# An antibody Fv against a DUF2835 protein

An arginine on an exposed strand marks this site on the DUF2835 domain-containing protein from Gammaproteobacteria. Around it, more arginines and lysines mingle with hydrophobic side chains. All structures and binding effects here are computed, not measured, and may be mistaken.

Target sequence: MLNEVRFGLRISAEEYLRYYRGQARDALVTATDGRKVRFPAAALRRHVTREGISGFFVLRYDNRGKFHSLEREA

Starting Fv: VH: QVQLVQSGAEVKKPGASVKVSCKASGYTFTNYYYHWVRQAPGQGLEWMGYINADDGDTKYNEKFKGKATMTSDTSASTAYMELSSLRSDDTAVYYCARERELVIRYEDYWGQGTTVTVSS VL: DIVMTQSPSTLSASVGDRVTITCKASQSVSDYLAWYQQKPGKAPKLLISPADSLQSGVPSRFSGSGSGTEFTLTISSLQPDDFATYFCQQSLLVPYTFGQGTKLEIK

Backbone model:
């Protein structure tokens, strides 16, 4: 079973282009439980629109802490 | 227990090469980045680059491109850094450090350092 | 390259004092900031990353604050074990540059 952590994202299109498209290796977010969590910035790519990234997300990772997936959650 | 044990001190002449090793134990070597950081005598810390042990991908500080070559050997659980065309200003302590890809808990383990002295 | 500038370069203080070390980045690094402690002849030890998250086993008298371009490390009541050199490091963009260091000396 994978571990889960949840967070809201609000990244403008400008911020995405400046920092997360090819520049930064990782995205750093604060989860709903207050923990700061890093994950590959590349995982954001599939969620970007012309307005940037906005929504609630679930991050899944294995027991060794390796990134598995980042999915939008309604 | 997690350990990073580096190879012993080296004394080299200008123009020589040296290869520093960083052997991991107490955990699975892959799924981590291995950073190299140098510290010249009496100076601060300088980030040199990293290697991703999963796929061998590297990133170098531009200052050290052509000077440093970072590799890893999964079967030996060891990261390596080779310094070529040594000069006296390459005299420093060279550290390896482990970094986790995803960190709910941050872990930071450093090797003990390898002193490289370059003198004529 | 993102330049990390620490102040002061040297700080003299007494056991029991409250001290603050600052680190300024030449551009925003968001929260991608770590603080390290280094004693002579030893490898650096991670105290805080990212920005304000205290590492396991680090005494609670250490705290970090800040985001973006300005960060502080605070030691609320100095102990003899705290006399060392402190470095900040950004990890947003390669090269992951360190500040020049702050040497905390006994007064």
């Amino acid at each position: 079973m994978l571990n889960e952590v949840r967070f809201g994202l609000r990244i403008s299109a400008e911020e995405y282009l400046r920092y997360y498209r090819g520049q930064a290796r990782d995205a750093l977010v604060t989860a709903t439980d207050g923990r700061k969590v890093r994950f590959p910035a590349a995982a954001l790519r599939r969620h970007v629109t012309r307005e940037g990234i906005s929504g609630f997300f679930v991050l899944r990772y294995d027991n060794r802490g390796k990134f598995h997936s980042l999915e939008r959650e309604a | 227990q997690v350990q990073l044990v580096q190879s012993g001190a080296e004394v080299k002449k200008p123009g020589a090469s040296v290869k520093v090793s960083c052997k991991a134990s107490g955990y699975t070597f892959t799924n981590y980045y291995y950073h190299w950081v140098r510290q010249a005598p009496g100076q601060g810390l300088e980030w040199m680059g990293y290697i991703n042990a999963d796929d061998g991908d590297t990133k170098y500080n531009e200052k050290f491109k052509g000077k440093a070559t970072m590799t890893s050997d999964t079967s030996a659980s060891t990261a390596y850094m080779e310094l070529s065309s040594l000069r006296s200003d390459d005299t420093a302590v060279y550290y390896c450090a482990r970094e986790r890809e995803l960190v709910i808990r941050y872990e930071d383990y450093w090797g003990q350092g390898t002193t490289v002295t370059v003198s004529s | 390259d993102i330049v990390m500038t620490q102040s002061p370069s040297t700080l003299s203080a007494s056991v029991g004092d409250r001290v603050t070390i600052t680190c300024k980045a030449s551009q925003s690094v968001s929260d991608y900031l770590a603080w390290y402690q280094q004693k002579p002849g030893k490898a650096p030890k991670l105290l805080i990353s990212p920005a304000d998250s205290l590492q396991s086993g680090v005494p609670s008298r250490f705290s970090g604050s800040g985001s973006g371009t300005e960060f502080t490390l605070t030691i609320s009541s100095l102990q003899p074990d705290d006399f060392a050199t402190y470095f900040c490091q950004q990890s947003l963009l390669v090269p992951y540059t360190f500040g020049q260091g702050t040497k905390l000396e006994i007064k």

Numbering is sequential along each chain and follows no antibody scheme. Binder residues are marked VH or VL, and unmarked residues belong to the target. Each step mutates the incumbent, the best design so far, and is compared with it.

## CDR-H3 and the target's strands

Step 1, VH Leu102Ser, greatly reduces predicted binding. The leucine rests against strand residues Leu59 and Tyr61 and loop residue Gly65, whereas the serine variant has no reliable placement. In this background, a small polar side chain probably leaves too much of that hydrophobic patch uncovered.

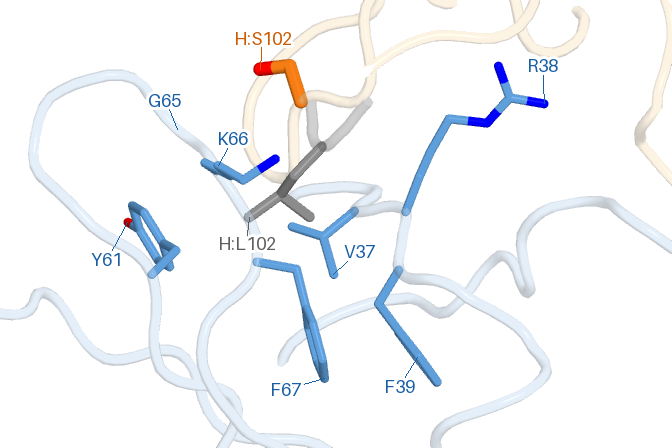
VH Leu102Ser near Tyr61, Gly65 and Phe67, with the old side chain gray, the new one orange and target residues blue. Throughout, dashed lines are the polar contacts of just the one model drawn; some don't hold up in repeat predictions, and the text doesn't count them.

Step 2, VH Val103Glu/Ile104Trp, leaves predicted binding about unchanged and is not kept. The valine only grazes Lys36, Val37 and Arg38, while the isoleucine lies against Arg35, Val37 and Tyr61. Neither replacement holds a lasting contact, so the contacts do not explain why the pair is tolerated.

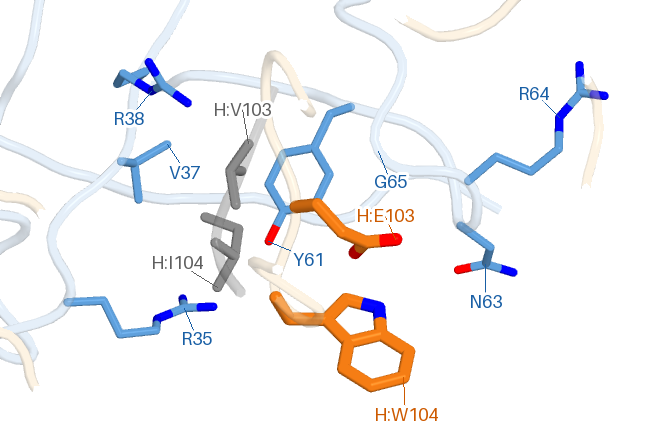
VH Val103Glu/Ile104Trp with Arg35, Val37, Arg38 and Tyr61.

## CDR-L2 and Lys36

In step 3, VL Asp52Thr scores far below the incumbent. The aspartate forms a salt bridge with Lys36, and the variant's position on the target is uncertain. Threonine can hydrogen-bond but is neutral, which suggests that the charge matters.

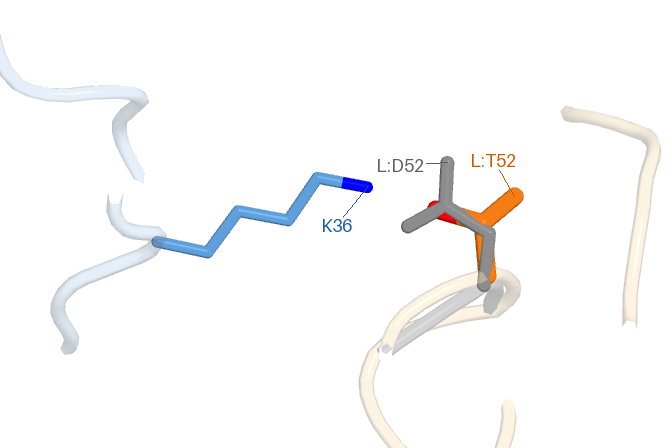
VL Asp52Thr beside Lys36, overlaid on the incumbent's pose.

Step 4, VL Asp52Trp, is strongly disfavored by the calculation. An indole cannot replace the salt bridge to Lys36, and no clear binding mode emerges. With small and large neutral residues faring alike, the missing carboxylate is the likeliest common cause.

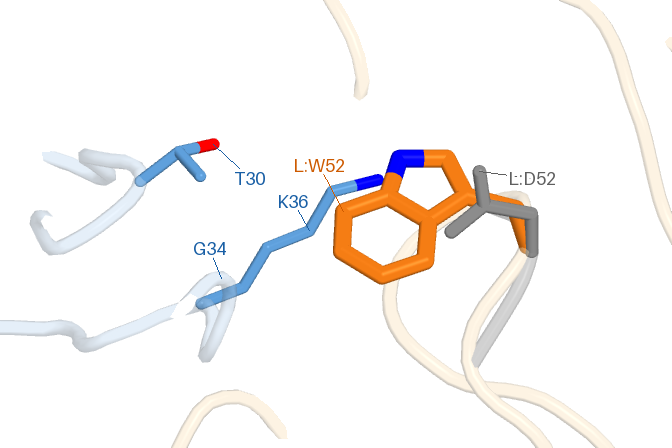
VL Asp52Trp near Thr30, Gly34 and Lys36, overlaid on the incumbent's pose.

Step 5 combines VH Ile104Tyr with VL Ser28Tyr/Pro50Lys and is predicted to destabilize the complex severely. In the incumbent, the isoleucine covers Arg35, Val37 and Tyr61, the serine brushes helix residue Tyr19, and the proline sits against Leu28 and Lys36. The variant cannot be placed reliably. A new lysine facing Lys36 may be repelled, though either tyrosine could also contribute.

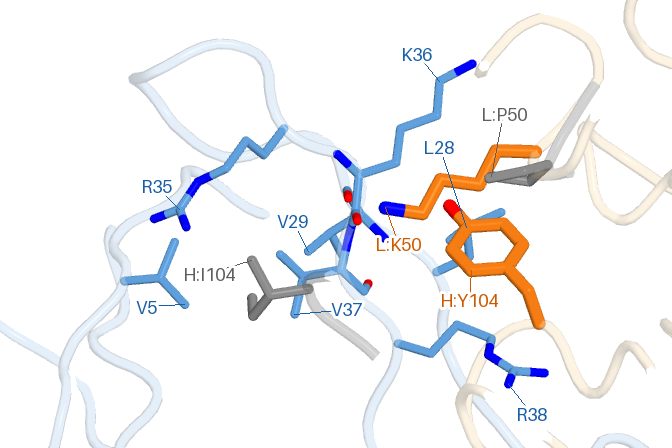
VH Ile104Tyr and VL Pro50Lys near Leu28, Arg35, Lys36 and Val37, overlaid on the incumbent's pose.

## The surface beside Leu59 and Tyr61

With VH Asn31Phe/Leu102Tyr and VL Leu93Asn, step 6 sharply reduces predicted binding. Aromatic rings replace an asparagine at the edge of Lys66 and the leucine on Leu59, Tyr61 and Gly65, while VL gives up the leucine that meets Gln23 and Ala24. The resulting pose is uncertain. Crowding and lost packing are both plausible, but cannot be separated.

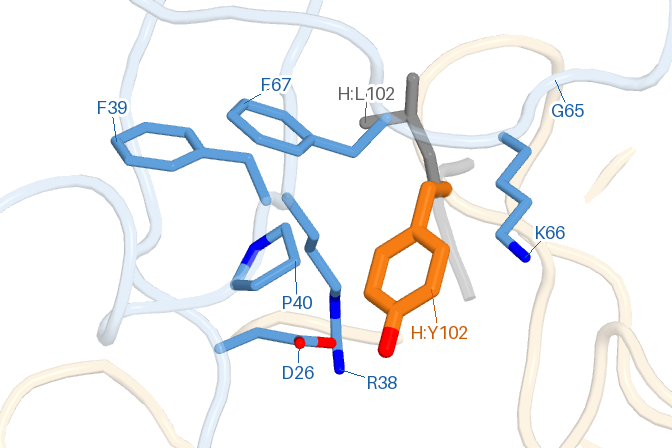
VH Leu102Tyr with Arg38, Gly65, Lys66 and Phe67.

Step 7, VH Val103Tyr, scores far below the incumbent. The valine's contact with the strand from Lys36 to Arg38 is marginal, yet the tyrosine variant finds no well-defined position. The ring may be too large, or the loop may depend on valine's branched shape.

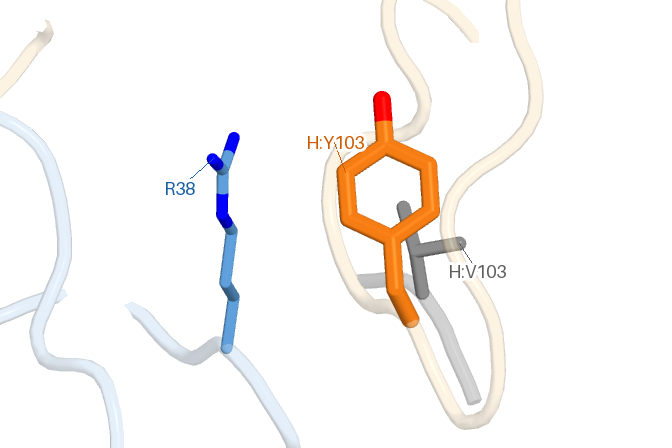
VH Val103Tyr beside Arg38.

## Around Arg25 and Arg38

For step 8, VH Glu99Lys/Glu101Tyr, predicted binding is much reduced. VH Glu99 forms salt bridges with Arg25 and Arg38, while VH Glu101 skims Asp26, Arg38 and Lys66. The variant has no dependable pose, plausibly because it removes both acids and points a positive charge at the arginines.

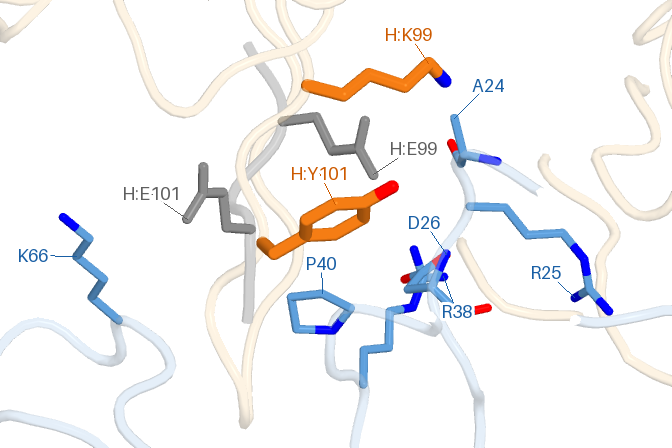
VH Glu99Lys/Glu101Tyr with Arg25, Asp26, Arg38 and Lys66.

Step 9, VH Glu99Ala, is heavily disfavored by the calculation. Alanine can bridge to neither arginine, and the complex becomes ill defined. Losing the glutamate is thus costly even without charge reversal, so its salt bridges apparently outweigh any repulsion from nearby Asp26.

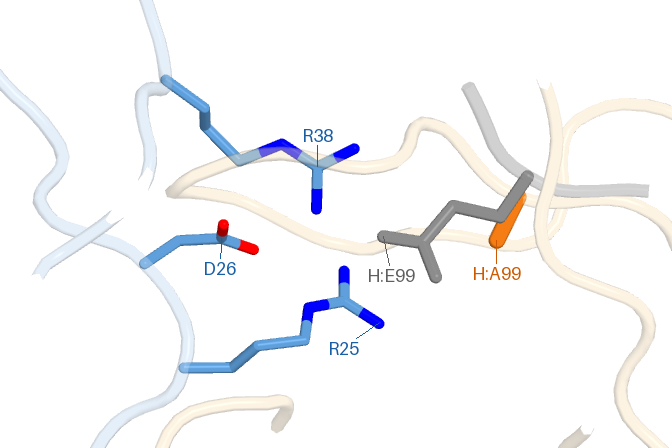
VH Glu99Ala near Arg25, Asp26 and Arg38, overlaid on the incumbent's pose.

Step 10 pairs VH Tyr106His with VL Asp31Phe, and predicted binding falls steeply. The tyrosine leans on Arg38, and the aspartate makes another salt bridge to Lys36. No trustworthy arrangement is found for the variant, and the smaller ring, the lost charge or both could be responsible.

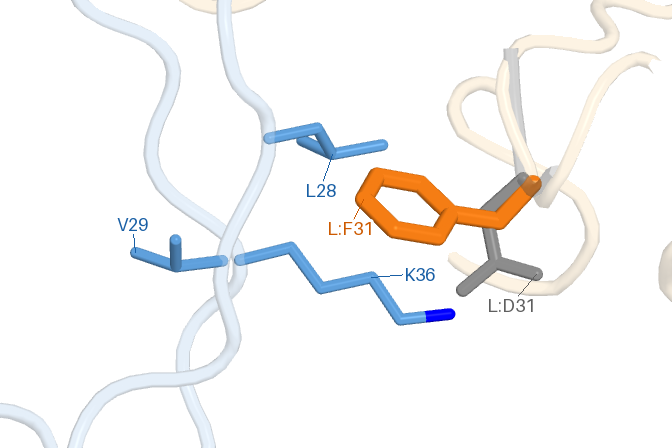
VL Asp31Phe near Leu28, Val29 and Lys36, overlaid on the incumbent's pose.

In step 11, VH Tyr106Ile is predicted to destabilize the complex greatly. The tyrosine's contact with Arg38 gives way to an uncertain pose. Arginine pairs well with a broad, electron-rich ring, which a branched aliphatic side chain probably cannot imitate.

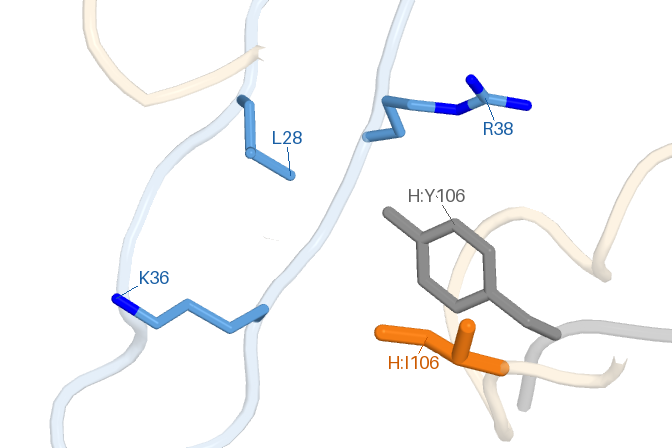
VH Tyr106Ile with Leu28, Lys36 and Arg38.

Step 12, VH Tyr50Trp, scores far below the incumbent. This CDR-H2 tyrosine lies along Arg25, but the tryptophan variant cannot be positioned with confidence. Aromatic character alone seems insufficient, and ring size or the hydroxyl may matter.

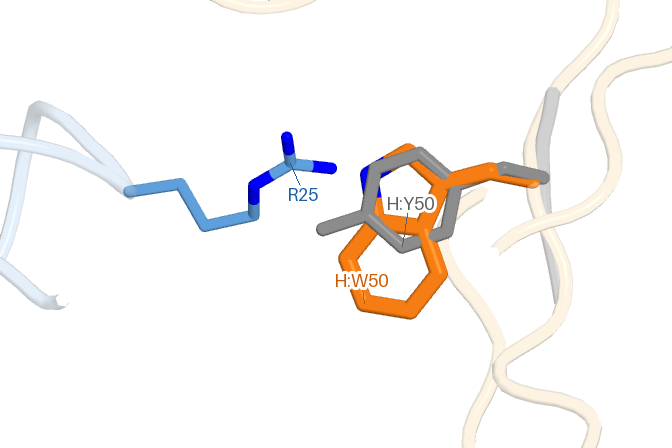
VH Tyr50Trp beside Arg25, overlaid on the incumbent's pose.

Step 13 joins VH Tyr33Trp/Val103Leu to VL Pro50Gly and greatly reduces predicted binding. It enlarges the other tyrosine on Arg25, lengthens the valine near Val37 and removes the proline ring from Leu28 and Lys36. No settled pose results. Extra bulk or a looser CDR-L2 might explain this, and the starting Fv remains the incumbent.

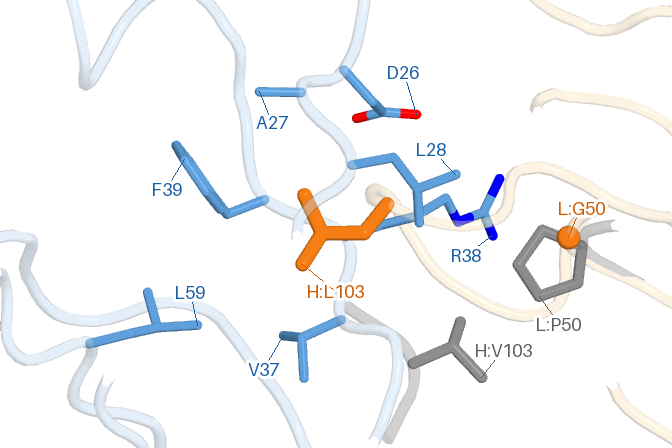
VH Val103Leu and VL Pro50Gly near Leu28, Val37, Arg38 and Leu59, overlaid on the incumbent's pose.

## The strand from Arg35 to Arg38

Step 14, VH Arg105Asp, greatly improves predicted binding and becomes the incumbent. The arginine has no persistent target contact, and the aspartate only just reaches Arg35. Elsewhere, VL Tyr32 gains a hydrogen bond to Tyr20. These modest changes hardly account for so large an effect. The likely cause is electrostatic, since a negative charge replaces a positive one near a basic strand.

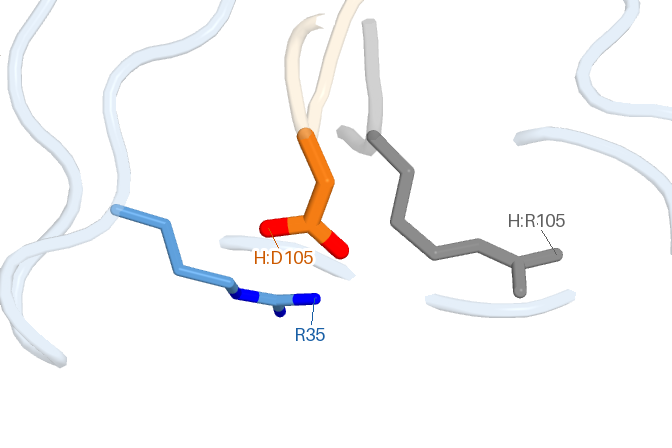
VH Arg105Asp beside Arg35.

Step 15, VH Asn31Asp with VL Tyr32Trp/Pro50Trp, is favored by the calculation, and all three mutations carry forward. Where VH Asn31 rests against Lys66, the aspartate forms a salt bridge with Arg64. VL Trp32 gives up the tyrosine's hydrogen bonds to Tyr20 and the backbone of Asp26 and Leu28, but spreads across Asp26, Ala27, Leu28 and Arg38. VL Trp50 keeps the proline's contacts with Leu28 and Lys36, reaches Arg38 and hydrogen-bonds to Lys36 through its own backbone.

The VH contacts shift as well. VH Leu102 leaves Tyr61 and gains a backbone hydrogen bond to Arg38, as VH Val103 settles onto Leu59 and Tyr61. Packing is lost between VH Tyr50 and Arg25, and between VH Glu99 and Arg38. Broader aromatic coverage and the new charge pair probably outweigh the losses, though no single mutation can be credited.

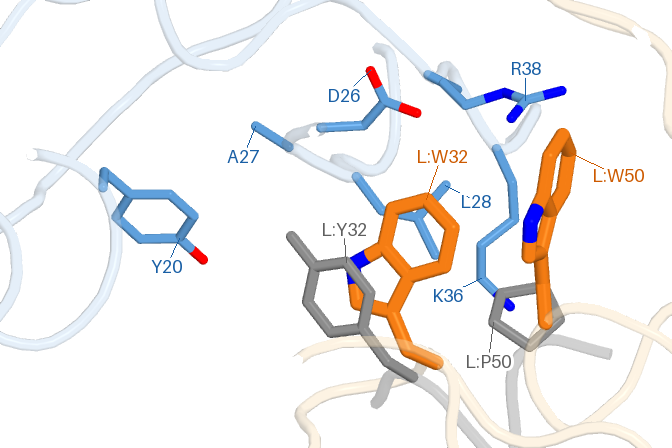
VL Tyr32Trp/Pro50Trp with Tyr20, Asp26, Ala27, Leu28, Lys36 and Arg38.

In step 16, VH Leu102Ser with VL Ser53Thr scores above the incumbent and replaces it. VH Ser102 keeps the backbone hydrogen bond to Arg38 but loses the leucine's contact with Gly65. VL Thr53, like the serine before it, merely grazes Lys36. Meanwhile, VH Arg100 gains a hydrogen bond to the Arg64 backbone, VH Val103 closes on Val37, the VH Asp105 backbone bonds to Arg38, and VH Ile104 leaves Arg35.

The same VH mutation is strongly disfavored in step 1. With VH Val103 now covering Leu59 and Tyr61, the leucine may be dispensable, although the threonine's share in the outcome is unknown.

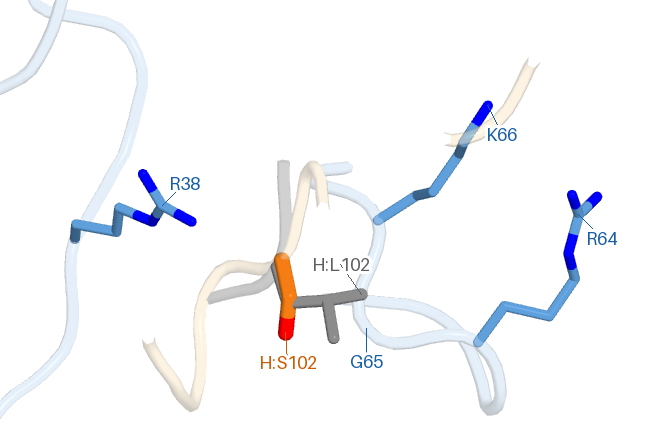
VH Leu102Ser with Arg38, Arg64, Gly65 and Lys66.

## CDR-L3 and the Tyr19 edge

Step 17, VL Leu93Asp, sharply reduces predicted binding and is not kept. The leucine nestles against Tyr19, Gln23 and Ala24, while the aspartate retains only a glancing contact with Gln23. This patch is uncharged, so a carboxylate probably sacrifices hydrophobic packing and finds no partner in return.

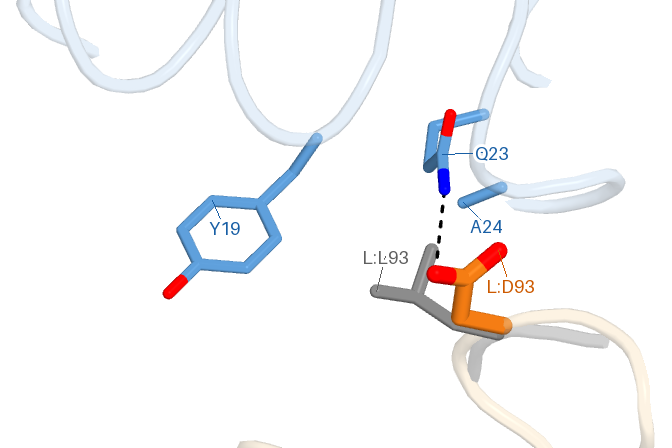
VL Leu93Asp with Tyr19, Gln23 and Ala24.

## The whole interface

The best design comes from step 16 and scores far above the start, with a confidently predicted interface. It carries VH Asn31Asp/Leu102Ser/Arg105Asp and VL Tyr32Trp/Pro50Trp/Ser53Thr.

Final Fv: VH: QVQLVQSGAEVKKPGASVKVSCKASGYTFTDYYYHWVRQAPGQGLEWMGYINADDGDTKYNEKFKGKATMTSDTSASTAYMELSSLRSDDTAVYYCARERESVIDYEDYWGQGTTVTVSS VL: DIVMTQSPSTLSASVGDRVTITCKASQSVSDWLAWYQQKPGKAPKLLISWADTLQSGVPSRFSGSGSGTEFTLTISSLQPDDFATYFCQQSLLVPYTFGQGTKLEIK

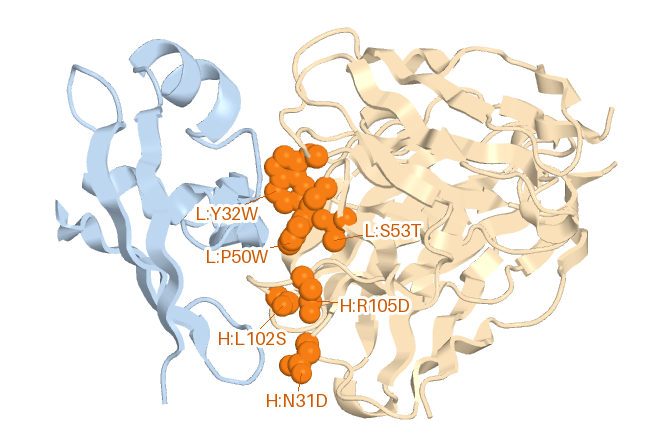
The final complex, with the target pale blue, the binder pale orange and side chains that differ from the start as orange spheres.

The predictions favor acids facing the target's basic residues: VH Glu99 at Arg25 and Arg38, VL Asp31 and VL Asp52 at Lys36, and VH Asp31 at Arg64 and Lys66. They also strongly prefer aspartate to arginine at VH position 105, even without a salt bridge.

Around these charges, they favor fitted rings and hydrophobic packing. VH Tyr33 and VH Tyr50 meet Arg25, while VL Trp32 and VL Trp50 cover Leu28 and Arg38. VH Val103 lies on Val37, Leu59, Tyr61 and Phe67, with VH Ile104 also on Tyr61, and VL Leu92 and VL Leu93 cover Tyr19. The CDR-H3 backbone hydrogen-bonds to Arg38, and in this setting a serine suffices at VH position 102.

The calculation disfavors neutralizing VH Glu99 or VL Asp52, enlarging VH Tyr50 to tryptophan or VH Val103 to tyrosine, and exchanging VH Tyr106 for isoleucine, all as tested in the starting background. Added negative charge appears useful near lysines and arginines, but the uncharged patch at VL position 93 is predicted to want a hydrophobic side chain.